Design review of a minibinder against bacterial phosphoglycolate phosphatase

The target is a bacterial phosphoglycolate phosphatase, or possibly one domain of it. The site is a largely nonpolar surface of helices, loops and a short stretch of strand.

Target sequence: MFEVYLFDWGDTLMVDSKDTAGKMCDWSEVQAMPGAYEVLEKLSQQAKIYIATGASSSSADDIEKAFQRVNMSQFIDGYFCQDNLGIAKGLPDFLPAIIARLGRPQAAIAMVGDSWQKDMQPALLAGIQPIWLSQQAEVASYPAIRIIRCLNELCCP

Starting binder, 66 residues: MYIMTKEEKEKMKFAFEVLREVDKEYGYLKSEKGLKKIKMYIKMFMANLEIDDDELLEELFKEYLQ

The predicted pose of the binder on its target:
């Protein structure tokens, strides 16, 4: 159990419809990923929860509106994005800037995401705990990475 | 100097492999700023393991450059 959970947004907590134009908060339909509500509800009782997203066109308010539409915004303590950090998620300094703002030891912070390149590799480099949501990744190939097959595993010791 | 366990060494070795892939992409070995970033990342790996030892940091940095 960590003091802080950073979550990626698309295909981690909310379904990302790659064929849909515009900001997710403006989509005709939005959908939570399986298990997202239950995990956020349970984790929020013991930890702080933040979104760390590469969505370059969405402000923190836009991201919050999307989470409001799926009734999950009450569990989220804050949003980190290019708009409010001045740093794109694809850049090496993105997670270090978040860590500096949180003011907690790296060992107390986890990053949960679905992408090796966008989430797990940067988390490992930033010295925070990478938790990889993946159906395909082999545990033996990734000795410094916790792999989960569904979000519900975050709440099961 | 802090002595890493076998498990900690395995995790550090994996972190070095990942850092070398990123290093190739961004060219960190080619500049003084890049070398400082490499050392910063090694320090962040150590912090994840709850290790704060400047002597070990310098040894790991030397190992990385070899």
């Amino acid at each position: 159990m960590f003091e802080v959970y950073l979550f990626d947004w698309g295909d981690t907590l909310m379904v990302d419809s790659k064929d849909t134009a515009g900001k997710m908060c403006d989509w005709s339909e939005v959908q939570a990923m399986p298990g997202a509500y239950e995990v956020l509800e349970k984790l929020s009782q013991q930890a702080k929860i933040y979104i760390a997203t590469g969505a370059s066109s969405s402000s923190a308010d836009d991201i919050e509106k999307a989470f409001q539409r799926v009734n999950m915004s009450q569990f989220i303590d804050g949003y980190f994005c290019q708009d409010n950090l001045g740093i794109a998620k694809g850049l090496p300094d993105f997670l270090p800037a978040i860590i500096a703002r949180l003011g907690r030891p790296q060992a107390a912070i986890a990053m949960v995401g679905d992408s090796w390149q966008k989430d797990m590799q940067p988390a490992l480099l930033a010295g925070i705990q990478p938790i990889w949501l993946s159906q395909q990744a082999e545990v033996a190939s990734y000795p410094a990475i916790r792999i989960i097959r569904c979000l519900n595993e975050l709440c099961c010791p | 100097m802090y002595i890493m366990t076998k498990e900690e060494k395995e995790k550090m070795k994996f972190a070095f492999e990942v850092l070398r892939e990123v290093d190739k992409e961004y060219g960190y070995l080619k500049s003084e700023k890049g070398l400082k970033k490499i050392k910063m990342y090694i320090k962040m790996f150590m912090a994840n393991l709850e290790i704060d030892d400047d002597e070990l940091l310098e040894e790991l940095f030397k190992e990385y450059l070899q």

At the start, the binder's first helix lies against target W116, Q121, L124, L125 and the Y142–I145 loop, while its second reaches D93, P96 and L124–G127. Below, residues numbered up to 66 are the binder's, and those from 90 upward are the target's. All structures and effects on binding are computed, and none has been tested by experiment. Each mutant is made from, and compared with, the working design, meaning the best so far.

1. With F14W/Y41L in place, predicted binding is far weaker than for the starting design. F14 sits among W116, L124 and the Y142–I145 loop, and Y41 in the second helix rests on L125. The mutant has no reliable placement, so it is only an inference that tryptophan crowds the pocket or that leucine cannot replace the tyrosine ring.

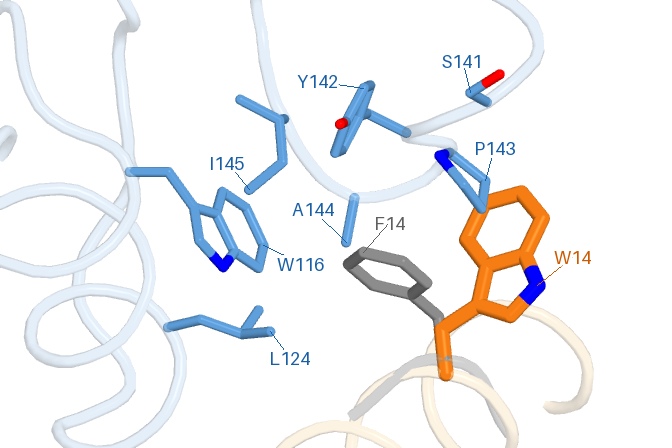
F14W laid onto the earlier pose near W116, L124 and Y142, with the old side chain gray, the new one orange and target residues blue. Throughout, dashed lines are the polar contacts of just the one model drawn; only those that persist from model to model count as bonds in the text.

2. Mutant M4L/F14D/I42F/M46L has sharply decreased predicted affinity. Of the replaced residues only F14 touches the target steadily, and the mutant finds no convincing position. The cost of burying a charged aspartate in a nonpolar pocket is a likely cause, though the other swaps could disturb the binder's fold.

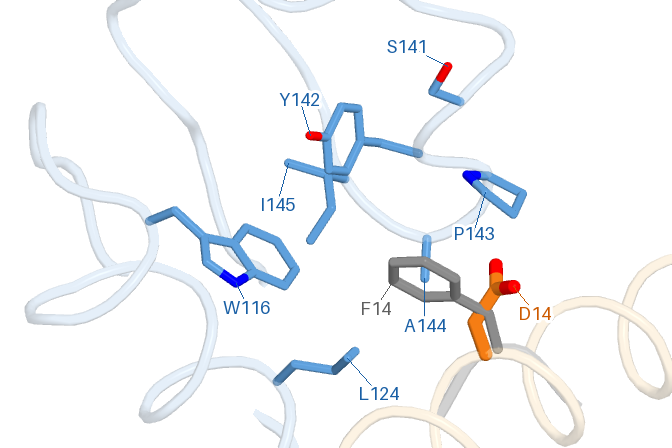
F14D laid onto the earlier pose, beside target W116, L124 and S141–I145.

3. Modeling suggests that upon L19F/M44I/F45L the binder loses affinity. Beforehand, L19 meets L125, M44 lies against P96 and A126, and F45 covers L124. All the swaps stay hydrophobic, which points to a problem of shape, but the mutant's placement is too uncertain to locate it.

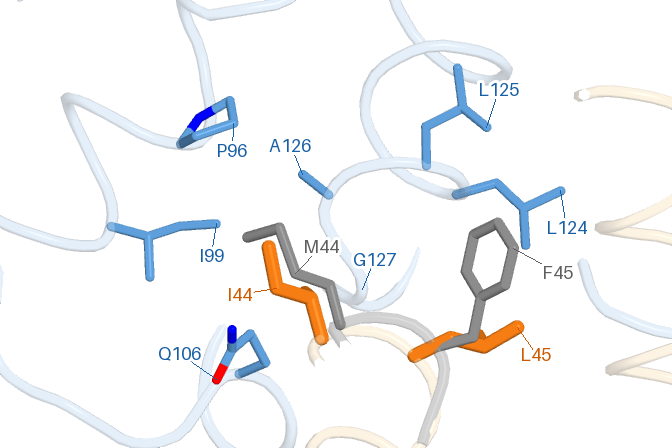
M44I/F45L superimposed on the earlier pose, near target P96, L124 and A126.

4. The swaps L19M/N48F make the predicted hold on the target much tighter. N48, late in the second helix, touches G127 and hydrogen bonds to its backbone. Phenylalanine gives up that bond but extends across G127, I128, Q129 and P130, while M19 keeps leucine's contact with L125. Elsewhere, the M44 backbone bonds to Q106 and F45 reaches A144, as F14 leaves A144, V22 leaves Q121 and E50 leaves A107. The broad face of the new ring plausibly drives the gain, although it is not tested alone. This becomes the working design.

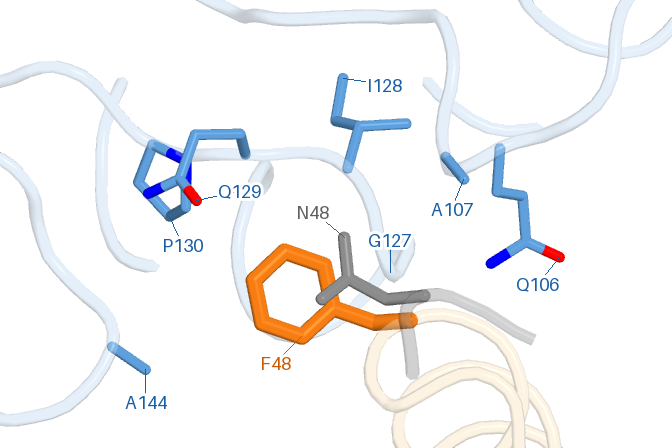
N48F beside target G127, I128, Q129 and P130.

5. Upon L29T/K33E/F48W, the complex is predicted to form far less readily. Tryptophan keeps G127–Q129 but trades P130 for A144, which F45 no longer reaches. The larger ring may fit poorly. Positions 29 and 33 make no lasting target contact, but could act through the fold or overall charge.

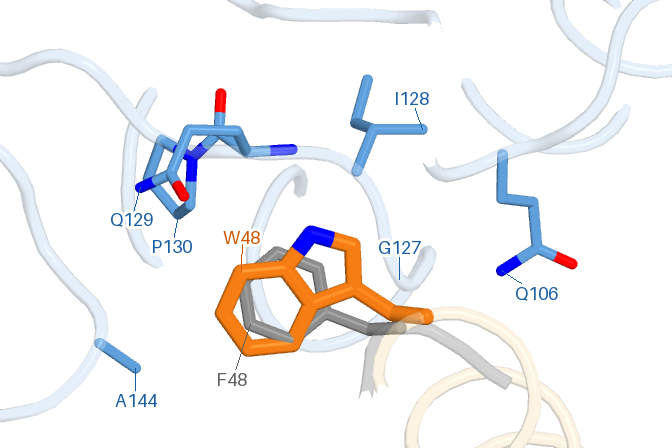
F48W with target G127–P130 and A144.

6. With V18Y/Y26D/E50L in place, binding is expected to be far weaker. In the working design, V18 nestles among W116, Q121, L124 and L125, Y26 touches P92 and bonds to the G90 backbone, and E50 has no steady partner. No dependable pose emerges for the mutant. Tyrosine may be too large at 18, and aspartate at 26 offers proline no ring to lie against.

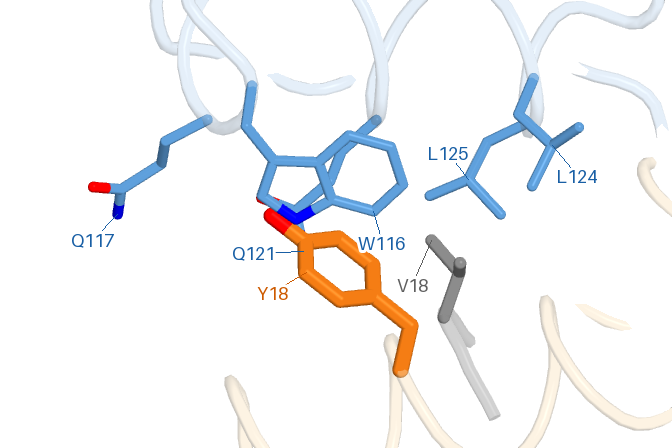
V18Y laid onto the earlier pose, among target W116, Q121, L124 and L125.

7. Mutant V18M/M19L shows greatly decreased computed affinity. M18 loses L125, and L19 only grazes it. F14 also leaves I145 and F45 leaves A144, although Y41 gains a hydrogen bond to the P92 backbone. As with tyrosine, a longer side chain at 18 may keep the helix from seating closely.

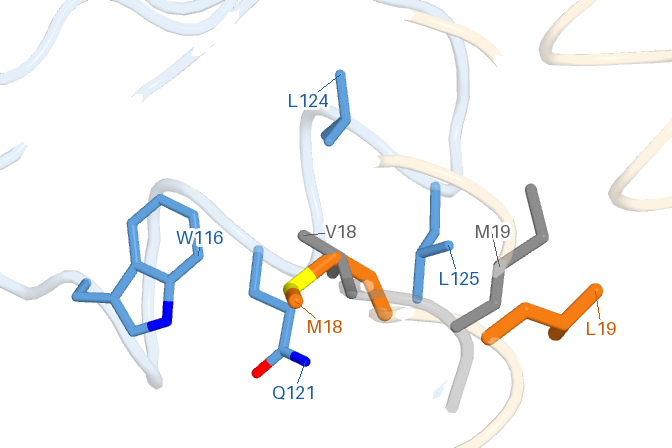
V18M/M19L facing target W116, Q121, L124 and L125.

8. Modeling suggests that upon A15F/M19L/A47G the binder gains affinity. A15 in the first helix scarcely reaches L124, whereas phenylalanine covers both L124 and L125. L19 merely brushes L125, and position 47 stays marginal to Q106. V22 regains Q121 and E50 regains A107, while Y26 loses its bond to G90. Burying the target's leucines under a ring is the likeliest benefit, but no swap is isolated. All three pass into the working design.

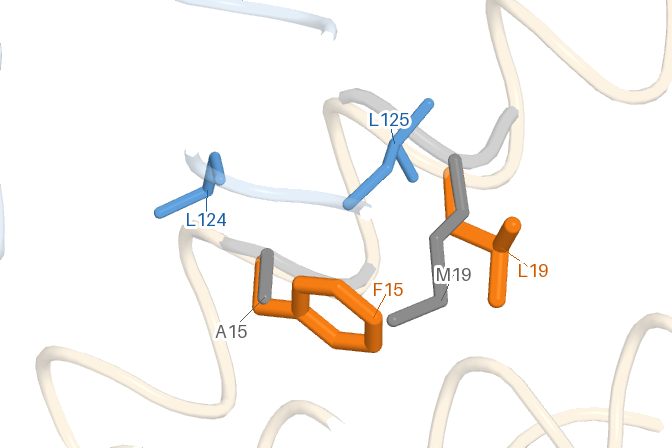
A15F/M19L next to target L124 and L125.

9. The swaps F14L/E21D/M44G/F45I leave the predicted hold much looser. They remove the F14 ring from its pocket, the M44 side chain from A126, and the F45 ring from L124 and A144; E21 only skims Q121. The mutant cannot be placed with confidence. Lost nonpolar surface and a helix made more flexible by glycine could both contribute.

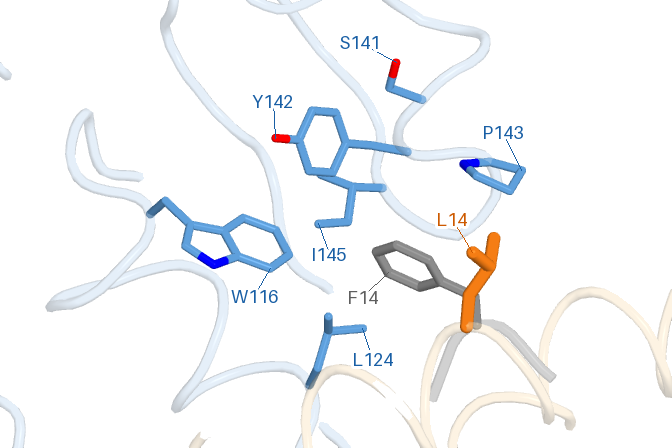
F14L with target W116, L124, Y142, P143 and I145.

10. Upon Y2R/I3K/M4L/Y28W, the complex is predicted to form more readily. In the loop after the first helix, Y28 hardly reaches P92, but tryptophan rests against it. Y41 also settles onto P92 and bonds to its backbone, while F15 loses L124 and F45 loses A144. Aromatic faces pair well with proline rings, which may explain the gain. Positions 2–4 make no steady target contact, though an indirect effect is possible. The working design takes all four swaps.

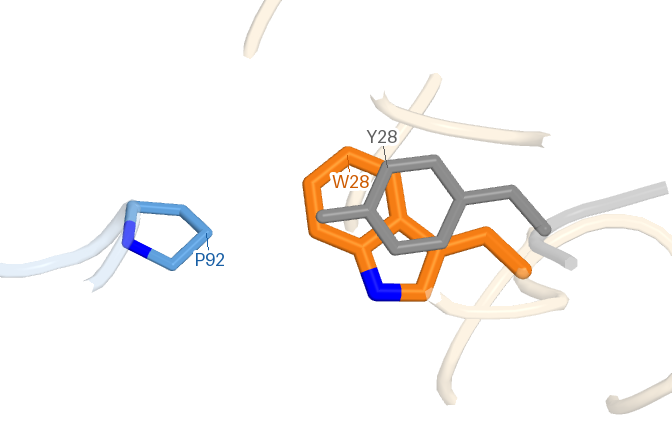
Y28W beside target P92.

11. With E7K/F14S in place, modeled binding is far weaker. Serine retains only P143, giving up W116, L124, Y142 and I145, and F48 slips from A144. Since position 7 stays clear of the target, the vacated pocket is the probable cause.

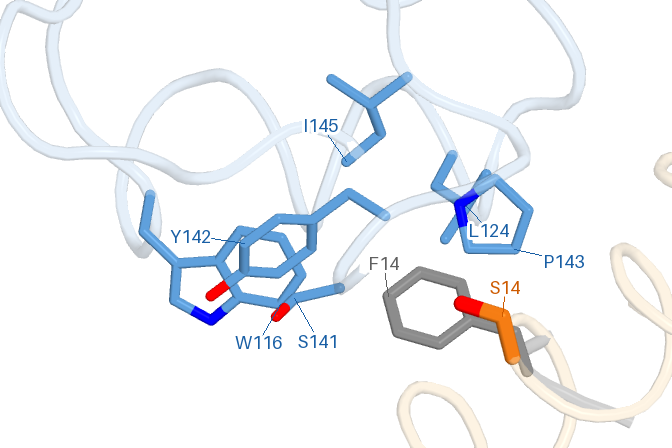
F14S near target W116, L124, Y142, P143 and I145.

12. Mutant F14D/W28Y/F48Y has much lower predicted affinity. D14 keeps Y142 and P143 and bonds to the A144 backbone, but abandons W116, L124 and I145. Y28 only grazes P92, Y48 trades P130 and A144 for a hydrogen bond to Q129, and Q121 bonds to E21 while losing V22. The new polar contacts apparently do not repay the lost packing.

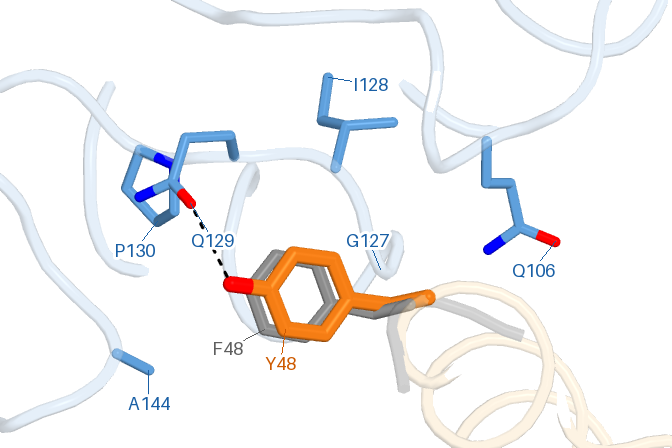
F48Y alongside target G127–P130 and A144.

13. Modeling suggests that upon K9M/F14T/V22Y/W28F the binder loses much of its affinity. T14 just brushes L124 and P143, again suggesting an underfilled pocket. Y22 keeps L125 and shifts from Q121 to P92, while F28 and Y41 no longer lie against that proline, perhaps displaced by the new ring. Position 9 remains outside the interface.

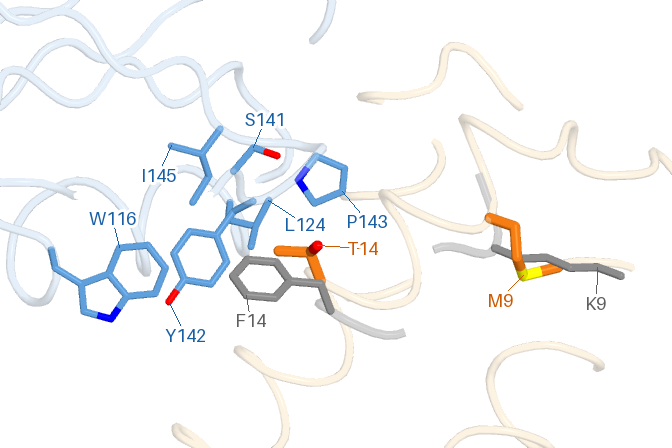
F14T/K9M, with target W116, L124 and P143.

14. The swaps W28L/Y41L/M44L/F48Y make the expected hold far looser. They remove the W28 and Y41 rings from P92, replace the methionine against P96 and A126, and add a hydroxyl to the ring over G127–P130. With no trustworthy pose, the loss of aromatic cover on P92 is only a candidate explanation.

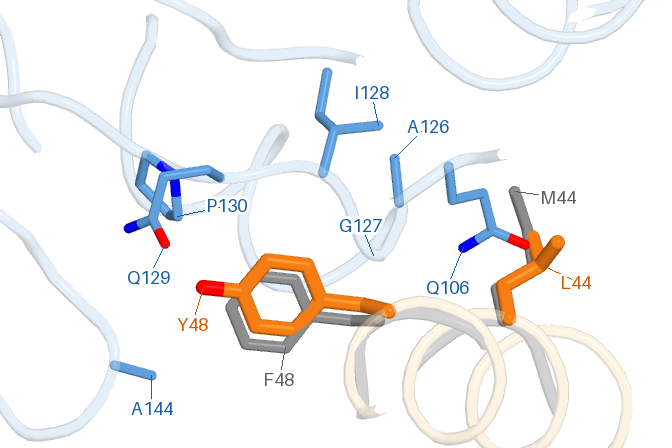
F48Y/M44L superimposed on the earlier pose, near target Q106 and A126–P130.

15. Upon F14A/V22I, the modeled complex forms far less readily. A14 touches only P143, and I22 keeps L125 but loses Q121, which now bonds to E21. V18 also parts from W116 and L125, and F48 from A144. These wider losses suggest that F14 helps seat the whole binder, though the added bulk at 22 may share the blame.

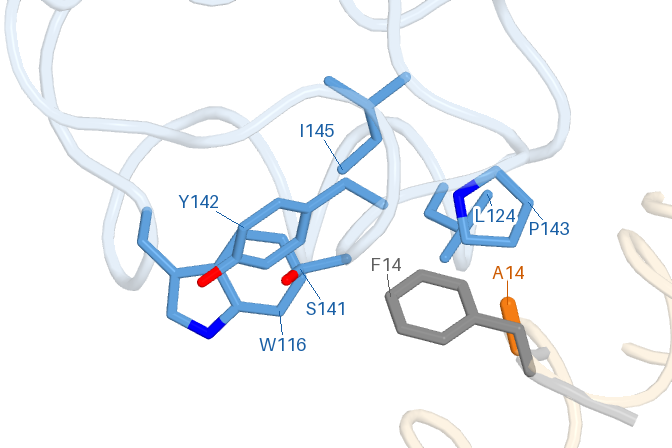
F14A among target W116, L124, Y142, P143 and I145.

16. With V22T/K37F/F48V in place, predicted binding is much weaker. V48 reaches only G127, and T22 loses Q121. F37 touches P92 and D93 but cannot make lysine's salt bridge with that aspartate. E10, K11 and F14 each lose a contact along P143–I145, although Y26 regains its bond to G90. Both the smaller side chain at 48 and the broken charge pair are plausible costs.

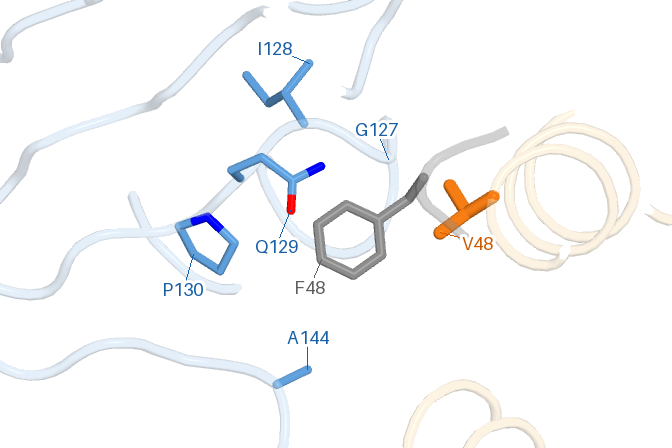
F48V facing target G127–P130 and A144.

17. Mutant E10R/K11N/F48L/E50M shows a large drop in computed affinity. L48 keeps G127–Q129 but misses P130 and A144, and M50 leaves A107. V18 and L19 come off L125, and Y41 loses its bond to P92. R10 and N11 add hydrogen bonds to the backbones of A140 and A144 respectively, and F45 regains A144. Such bonds must compete with water, which may be why they fail to compensate.

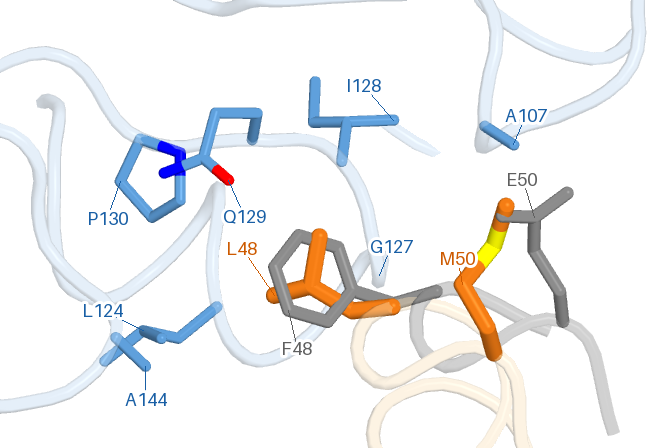
F48L/E50M with target A107, G127–P130 and A144.

18. Modeling suggests that upon Y26L/W28S/Y41A the binder suffers a large loss of affinity. The replaced rings all lie against P92, and Y41 also bonds to its backbone and touches L125. The mutant has no well-defined placement, consistent with this aromatic cluster mattering as a group.

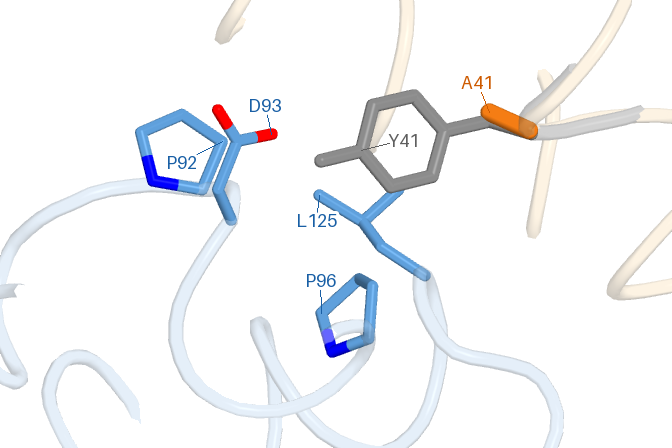
Y41A laid onto the earlier pose, near target P92, D93, P96 and L125.

19. The swaps K11L/Y41H/F48Y/E50K leave the predicted hold about as tight as before. L11 adds P143 to its A144 contact. H41 leaves P92 but stays on L125 and bonds to its backbone. Y48 loses P130 yet bonds to Q129 and the A144 backbone, while K50 only skims A107. F15 regains L124, as E10 loses P143 and V18 loses L125. Gains and losses seem to balance, so tyrosine at 48 need not be what hurts mutants 12 and 14. The working design is unchanged.

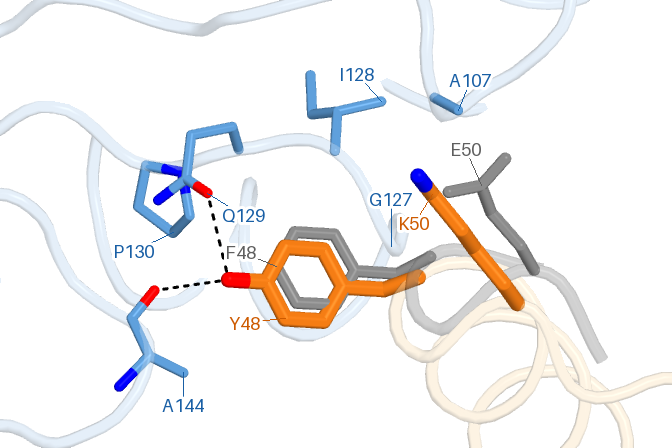
F48Y/E50K beside target A107, G127–P130 and A144.

The best design overall is mutant 10, which differs from the start by Y2R/I3K/M4L/A15F/Y28W/A47G/N48F. Its predicted binding is far stronger than the starting design's, and its interface is modeled with confidence.

Final sequence: MRKLTKEEKEKMKFFFEVLREVDKEYGWLKSEKGLKKIKMYIKMFMGFLEIDDDELLEELFKEYLQ

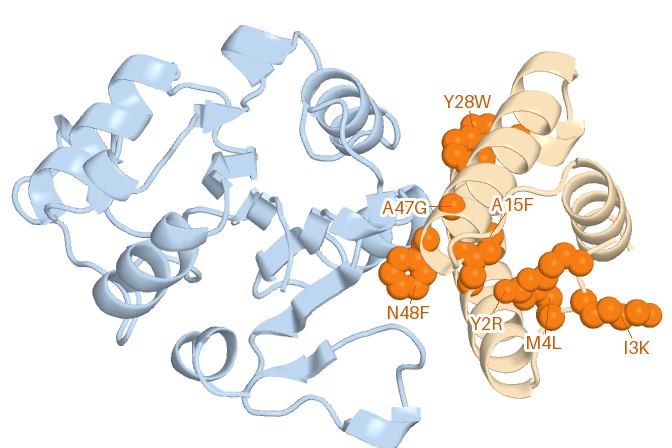
The final complex, with the target pale blue, the binder pale orange and side chains that differ from the start as orange spheres.

Every mutant combines swaps, so preferences at single positions are inferences. The predictions most consistently favor phenylalanine at binder position 14, in the pocket formed by target W116, L124 and the Y142–I145 loop. Every mutant that puts something larger, smaller or polar there fares far worse. Along the same helix, they favor compact valines at 18 and 22, with phenylalanine at 15 against L125.

At position 48 the predictions favor a six-membered ring over G127–P130: phenylalanine, with tyrosine tolerated in one combination. Around P92 they favor aromatic Y26, W28 and Y41, although histidine at 41 can be accommodated. They also support keeping K37 opposite D93, and nonpolar M44 and F45 against A126 and L124. The changes they argue against are replacing F14, enlarging 18, putting tryptophan or an aliphatic residue at 48, stripping the rings from P92, and giving up broad nonpolar packing for scattered hydrogen bonds.